# Substitutions in a minibinder against an ester cyclase

The target was an ester cyclase from Hyphomicrobiales.

Target sequence: MSPTEVRDFAQRLMREVWEPYDHTALARFYHPDMIGHHRAQTLTLDDVRSRLQWDVQNFGASSYDIRDIVADEDKFAIRFIFSCSLLKAGTAFRTEVTYFYHLRDGRISAFWLLSDTDFDYRQHPE

Starting binder sequence: GRYRGAGGFTLEELIENLEATIRRLRRALRRAENDDDDDDDDEDDLDAVVAGFSPSHLRRQIRFLSRRLRRYQSQ

A model of the two together, with the target as the first chain:
């Protein structure tokens, strides 16, 4: 893919998967055998699906405010501010997130997550 | 179980919380589109989250949450 197409892919990933918490869109963006990384943990696509399924039950209003995308032909980094309400507690949650993504055949083959909080795929905000 | 989501809410609780969240989003949209009327003032972190959203983002969030609400109400 060209860097312009990779930048478009990054924007569509946020708009079509994460903003609506739509796990049914995962196959368009992720390889089924992709490997995710956070804090020396290895994550699978099932971990991504579980994260989305939790989010759709627990986050109310939310925002993925994209601050930077750096795109190459087979990889990109994206930095965004995530903000949301927590439906159960009625409180707010805000964090800065950076992902570094690798692509293979037009789909995510790996990612590395960095965030400024301990809450991620397996640890939920309260 | 089938009646509880991943976060442990009952379906009725999710519906109530979604309805409340949609009301807050609609209030924020009125303010962002030059409607200065304040109806009911729940000054909390949730109001702070939505206060900075653009009108286009607020409309998308209302659409997403309304679709989610209808899905839960049909279960």
């Amino acid at each position: 893919m060209s860097p312009t197409e990779v930048r478009d892919f990054a924007q569509r990933l946020m708009r079509e998967v994460w903003e609506p918490y739509d796990h049914t869109a995962l196959a368009r963006f992720y390889h089924p055998d992709m490997i995710g990384h956070h804090r020396a943990q290895t994550l699978t696509l099932d971990d991504v699906r579980s994260r989305l399924q939790w989010d759709v039950q627990n986050f109310g209003a939310s925002s993925y405010d994209i601050r930077d995308i750096v795109a190459d032909e087979d990889k990109f980094a994206i930095r965004f501010i995530f903000s949301c309400s927590l439906l159960k507690a009625g409180t707010a949650f805000r964090t800065e997130v950076t992902y570094f993504y690798h692509l293979r055949d037009g789909r995510i083959s790996a990612f590395w997550l960095l965030s400024d909080t301990d809450f991620d795929y397996r640890q939920h905000p309260e | 179980g089938r009646y509880r989501g991943a976060g442990g809410f009952t379906l009725e609780e999710l519906i109530e919380n979604l309805e409340a969240t949609i009301r807050r989003l609609r209030r924020a949209l009125r303010r962002a589109e030059n409607d200065d009327d304040d109806d009911d003032d729940d000054e909390d972190d949730l109001d702070a989250v939505v206060a900075g959203f653009s009108p286009s983002h607020l409309r998308r969030q209302i659409r997403f949450l309304s679709r989610r609400l209808r899905r839960y109400q049909s279960q």

All structures and binding outcomes described here were computed predictions, with no experimental measurements behind them.

## Binder helix 2 and the loops

With glutamate in place of binder Asp45, arginine in place of Ala48 and aspartate in place of Phe53, predicted binding was weaker than for the starting sequence, which remained the working design. Phe53, in the loop after helix 2, had rested against target strand residues Ser62 and Ser63, and Asp45 against target Thr91 and Ala92. None of the new side chains made a lasting contact. Exchanging an aromatic ring for a small, charged group probably cost packing, although the substitutions were not separated.

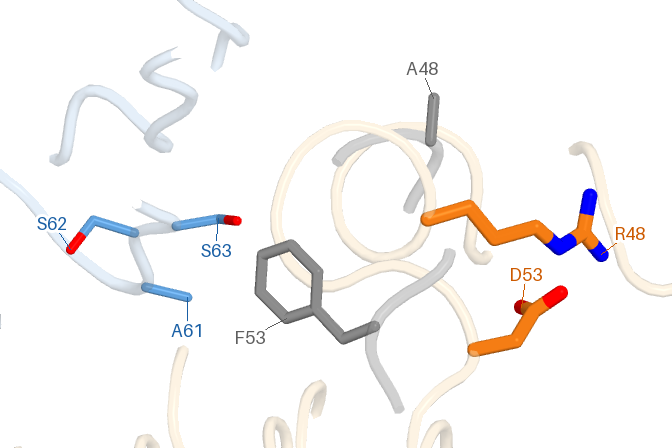
Aspartate in place of Phe53 and arginine in place of Ala48 are shown with target Ala61, Ser62 and Ser63, with old side chains gray, new ones orange and target residues blue. Only one of the repeated predictions is pictured each time, with dashes for its possible hydrogen bonds; some don't hold up in repeat predictions, and the text doesn't count them.

A design with only tryptophan in place of Asp45 was predicted to underperform the working design and was set aside. This helix 2 position kept its contacts with target Thr91 and Ala92, reached target Ser85 and Gly90, and formed a hydrogen bond to the Gly90 backbone. The added contacts did not explain the decline.

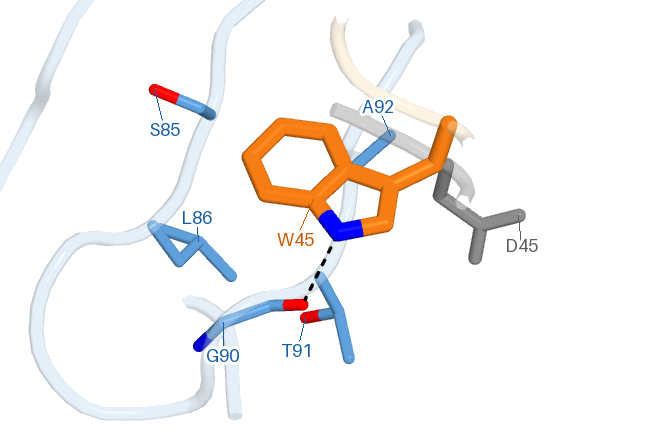
Tryptophan in place of Asp45 is shown with target Ser85, Gly90, Thr91 and Ala92.

Versus the working design, serine in place of Gly7 was predicted to bind about equally well and was not retained. The loop glycine had grazed target Trp54, Asn58 and Lys88, and serine brushed only Lys88, suggesting that the position contributed little.

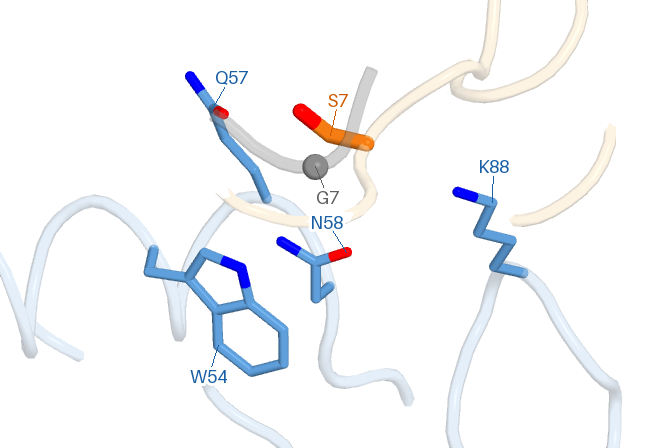
Serine in place of Gly7 is shown with target Trp54, Gln57, Asn58 and Lys88.

The modelled interface with alanine in place of Gly5, aspartate in place of Phe53 and lysine in place of Arg68 was plausibly far less stable, and the design was dropped. It could not be placed reliably on the target. Gly5 had been marginal, but Arg68 in helix 3 had formed hydrogen bonds to the backbone of target Val56 and Phe59. Lysine may bridge such sites less readily than arginine's broad guanidinium group, compounding the loss of the Phe53 ring.

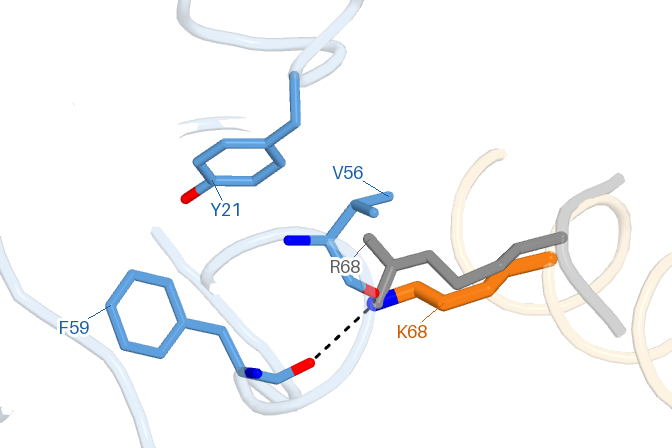
Lysine in place of Arg68 is shown with target Tyr21, Val56 and Phe59.

Valine in place of Leu46 had a favorable predicted effect on binding and entered the working design. Leucine had touched target Ser85 from helix 2, whereas valine met both Ser85 and Thr91. Binder Phe53 also gained packing against target Ala61, and binder Arg60 against target Glu19, while binder Val49 left target Ala92. The shorter side chain may have let the helix settle better against the strands.

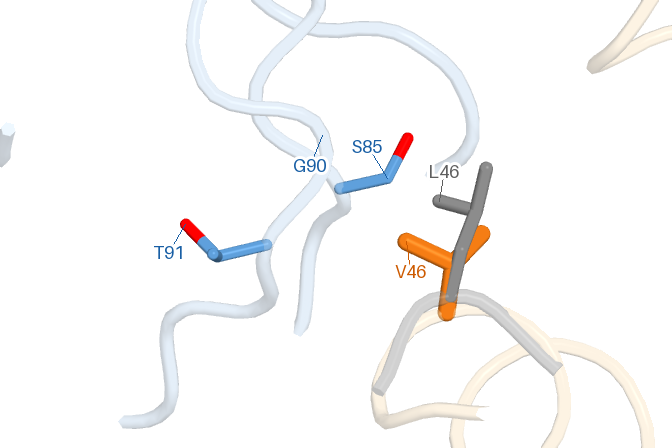
Valine in place of Leu46 is shown with target Ser85, Gly90 and Thr91.

## Binder helix 3 and the preceding loop

Carrying glutamate in place of Gly5, histidine in place of Phe53 and serine in place of His57, the binder was predicted to bind far worse than the working design and was discarded. Its bound position was uncertain. Phe53 had covered target Ala61 through Ser63, and binder His57 had formed hydrogen bonds to target Glu19 and the Ser62 backbone. A more polar ring and a short serine probably could not maintain this patch.

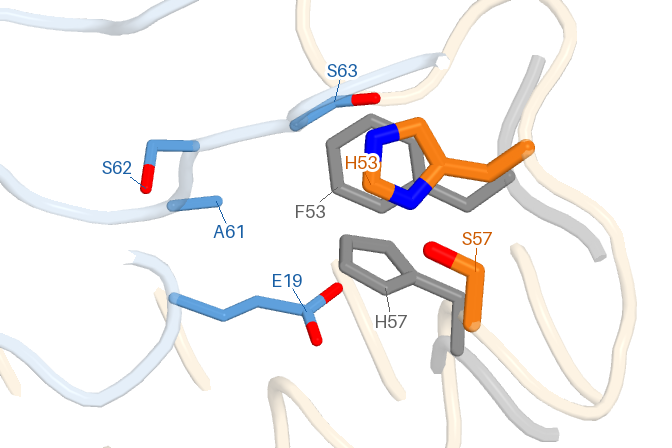
Histidine in place of Phe53 and serine in place of His57 are shown with target Glu19, Ala61, Ser62 and Ser63.

With asparagine in place of Phe64 and phenylalanine in place of Leu65, computed binding was weaker, and neither helix 3 substitution was kept. Phe64 had lain against target Glu19 and Pro20, but asparagine only skimmed Pro20. Binder Phe65 retained target Gly60 and added Ala61, while binder Asn17 lost its hydrogen bond to the target Leu87 backbone. Aromatic rings pair well with proline, and losing that pairing may have outweighed the gains.

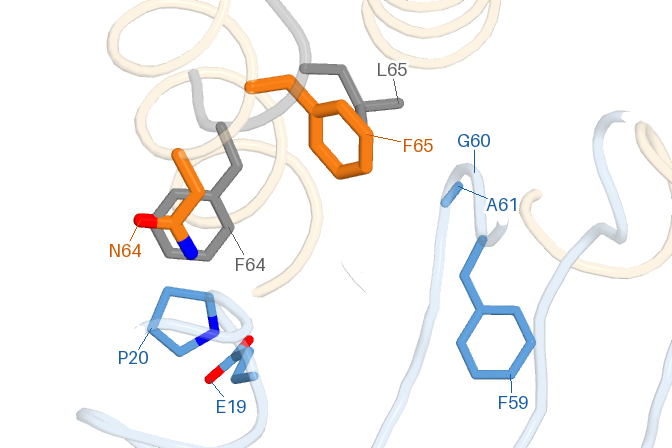
Asparagine in place of Phe64 and phenylalanine in place of Leu65 are shown with target Glu19, Pro20, Gly60 and Ala61.

A design with threonine in place of Phe53, methionine in place of Arg60 and tyrosine in place of Gln61 was predicted to fall far short of the working design and was rejected. No dependable complex emerged. Neutral methionine could not reproduce the salt bridge from Arg60 to target Glu19. The Phe53 packing and the hydrogen bond from Gln61 to the target Ser62 backbone were probably also compromised.

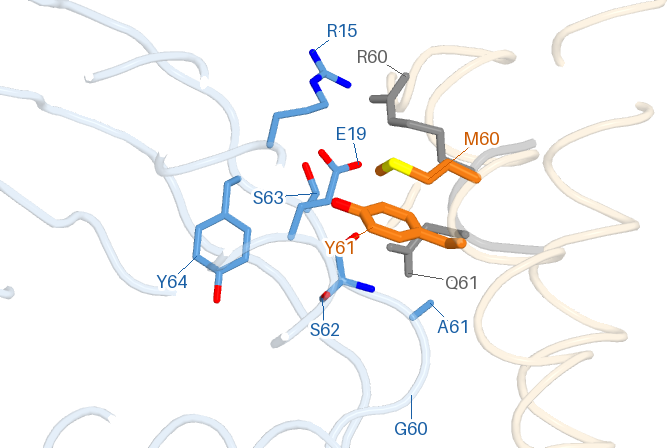
Methionine in place of Arg60 and tyrosine in place of Gln61 are overlaid on the earlier design's pose, with target Arg15, Glu19 and Ser62.

## The target strands and the rim of the site

Versus the working design, a binder with glycine in place of Asp35 and isoleucine in place of Val50 was predicted to bind better, and both substitutions were carried forward. Val50 in helix 2 had scarcely reached target Ala61, whereas the longer isoleucine packed against it. Binder Val49 also gained target Ser83. Fuller hydrophobic coverage of the alanine was a plausible explanation, although loop position 35, which had no stable contact before or after, could have acted indirectly.

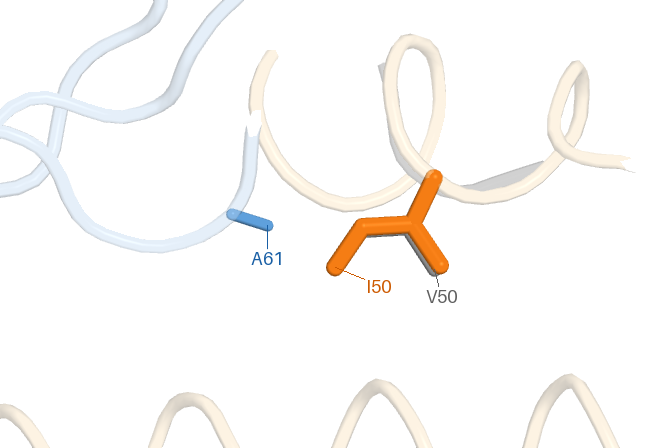
Isoleucine in place of Val50 is shown with target Ala61.

The modelled interface with leucine in place of Phe9 was plausibly as stable as before, and phenylalanine stayed. Either loop residue lay against target Leu87 and Lys88, suggesting that this contact did not require an aromatic ring.

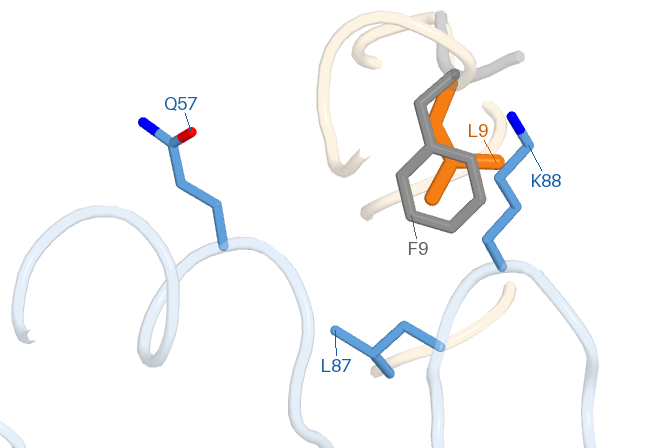
Leucine in place of Phe9 is shown with target Gln57, Leu87 and Lys88.

For tyrosine in place of Leu14, lysine in place of Phe53 and tyrosine in place of Arg60, the binding prediction was strongly unfavorable, and the working design stood. The binder's placement was unresolved. Leu14 in helix 1 had only grazed target Gln57 and Leu87. Removing the Phe53 ring and the charge that paired with target Glu19 offered a likely explanation, though added bulk at position 14 could also have mattered.

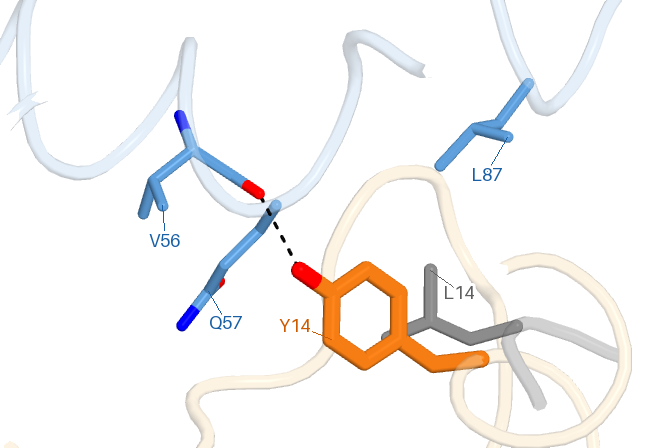
Tyrosine in place of Leu14 is shown with target Val56, Gln57 and Leu87.

Carrying proline in place of Val46 and lysine in place of Arg60, the binder was predicted to bind far worse and was not pursued. Lysine preserved the salt bridge to target Glu19, although binder His57 lost its hydrogen bond to that residue. Proline kept target Ser85 but exchanged Thr91 for Gly90. Because it lacks a backbone amide hydrogen, proline may have disturbed helix 2, but its effect was not isolated.

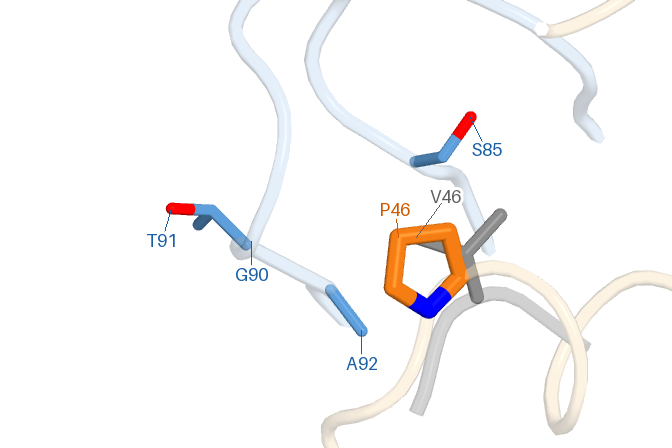
Proline in place of Val46 is shown with target Ser85, Gly90, Thr91 and Ala92.

With proline in place of Ala6, expected binding was about the same, and alanine was retained. Neither residue engaged the target consistently in this background, and a loop generally accommodates proline more easily than a helix does.

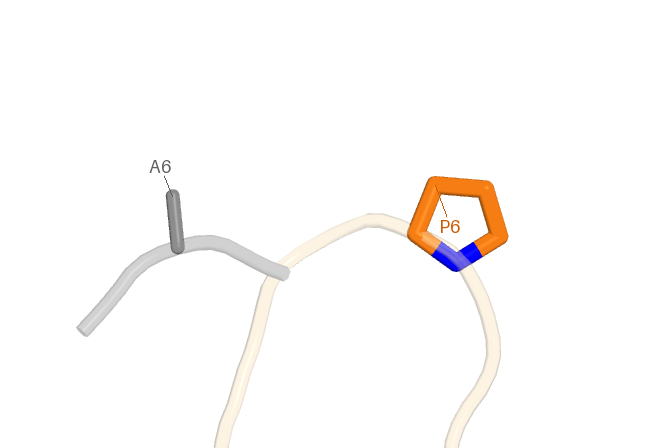
Proline in place of Ala6 is shown with the old binder overlaid on the new pose and no target residue near enough to draw.

## Binder helices 1 and 3

A design with glutamate in place of Gly52, valine in place of Pro55 and phenylalanine in place of Tyr72 was predicted to outperform the working design and replaced it. Position 72 in helix 3 traded a hydrogen bond to the target Val56 backbone for packing against target Gln57. Binder Tyr3 also gained target Gln57, and binder Leu14 gained target Leu87, while the hydrogen bond from binder His57 to target Glu19 disappeared. Glu52 only brushed target Arg94, and Val55 made no persistent contact. Removing glycine and proline may have steadied helices 2 and 3, but no single substitution could be credited.

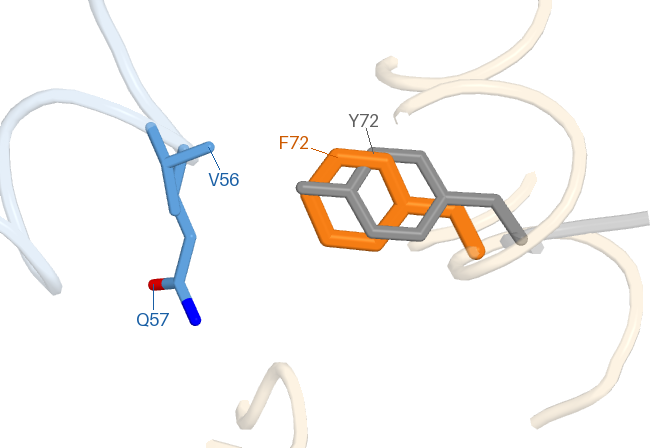
Phenylalanine in place of Tyr72 is shown with target Val56 and Gln57.

The computed interface with tyrosine in place of Gln61 and histidine in place of Phe64 was plausibly much less stable, and both were discarded. No reliable binding arrangement was found. Tyrosine may have been too bulky where glutamine had bonded to the target Ser62 backbone, and histidine offered less nonpolar surface for target Glu19 and Pro20.

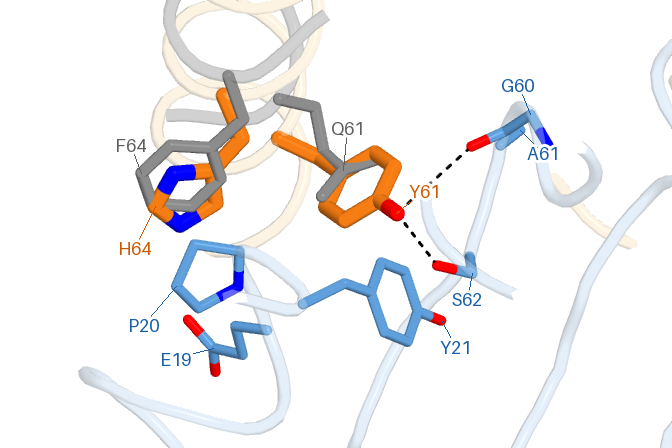
Tyrosine in place of Gln61 and histidine in place of Phe64 are shown with target Glu19, Pro20 and Ser62.

Versus the working design, glycine in place of Asn17 was predicted to bind about as well and was not adopted. This helix 1 position lost its hydrogen bond to the target Leu87 backbone and most of its packing there. New hydrogen bonds from the binder Gly7 backbone to target Lys88, and from binder His57 to target Glu19, may have compensated.

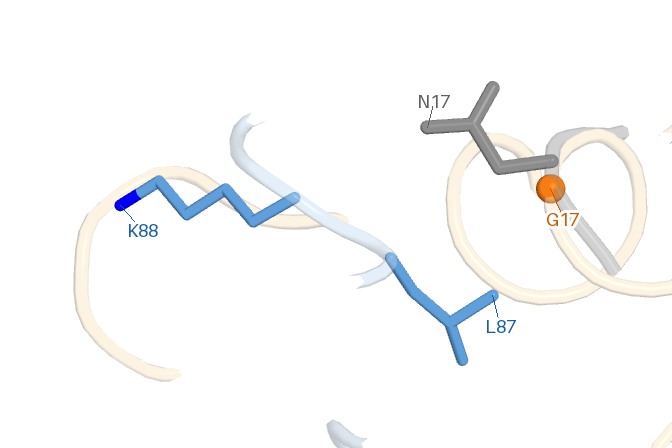
Glycine in place of Asn17 is shown with target Leu87 and Lys88.

Valine in place of Thr21, together with tyrosine in place of Phe72, had an unfavorable predicted effect, and neither was kept. Valine in helix 1 met target Gly60 and Ala61 as threonine had, while the restored tyrosine only skimmed target Val56 and Gln57. Looser packing at position 72 or loss of the threonine hydroxyl could have been responsible. Binder His57 regained its hydrogen bond to target Glu19, suggesting that this bond was not decisive.

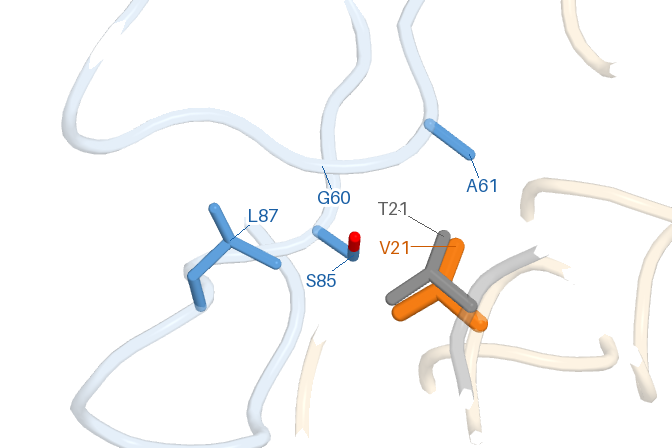
Valine in place of Thr21 is shown with target Gly60, Ala61, Ser85 and Leu87.

Carrying isoleucine in place of Asn17 and asparagine in place of Phe53, the binder was predicted to bind far worse and was dropped. Its position on the target could not be established. Since glycine had been tolerated at position 17, loss of the ring over target Ala61 through Ser63 seemed the likelier cause, although isoleucine could have imposed its own penalty.

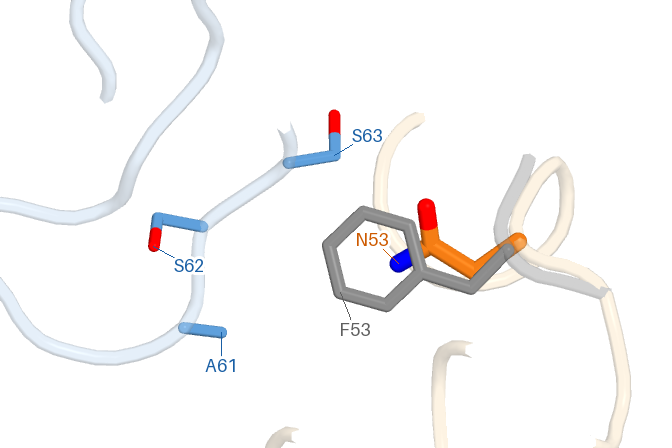
Asparagine in place of Phe53 is overlaid on the earlier design's pose, with target Ala61, Ser62 and Ser63.

## The whole interface

The best design carried glycine in place of Asp35, valine in place of Leu46, isoleucine in place of Val50, glutamate in place of Gly52, valine in place of Pro55 and phenylalanine in place of Tyr72. It was predicted to bind far better than the starting sequence, with a confidently modelled interface.

Final binder sequence: GRYRGAGGFTLEELIENLEATIRRLRRALRRAENGDDDDDDDEDDVDAVIAEFSVSHLRRQIRFLSRRLRRFQSQ

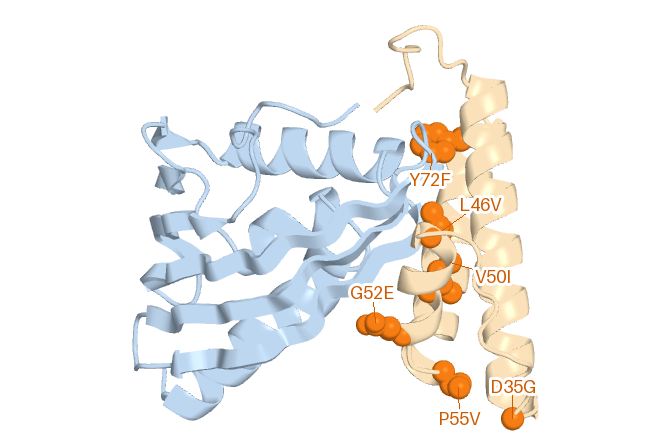
The final complex is shown with the target pale blue, the binder pale orange and side chains that differ from the start as orange spheres.

The predictions favored largely nonpolar coverage of the target's small strand residues. Binder Phe53 lay across target Ala61 through Ser63, with binder Thr21, Leu25 and Ile50 also converging on Ala61. Compact valines at binder positions 46 and 49 covered target Ser83 through Ser85, and valine was preferred to leucine at 46.

Along helix 3, the favored designs offered hydrogen-bonding side chains to the target backbone: binder His57 and Gln61 to target Ser62, and binder Arg68 to target Val56 and Phe59. They also placed a positive charge at position 60 opposite target Glu19, and phenylalanines at 64 and 72 against target Pro20 and Gln57, respectively. Binder positions 6, 7, 9 and 17 tolerated the single substitutions examined.

The predictions disfavored tryptophan at binder position 45, despite its added contacts. They also disfavored designs with polar or charged residues at 53, polar residues at 64, tyrosine at 61 or proline at 46, although each of these was seen only alongside other substitutions.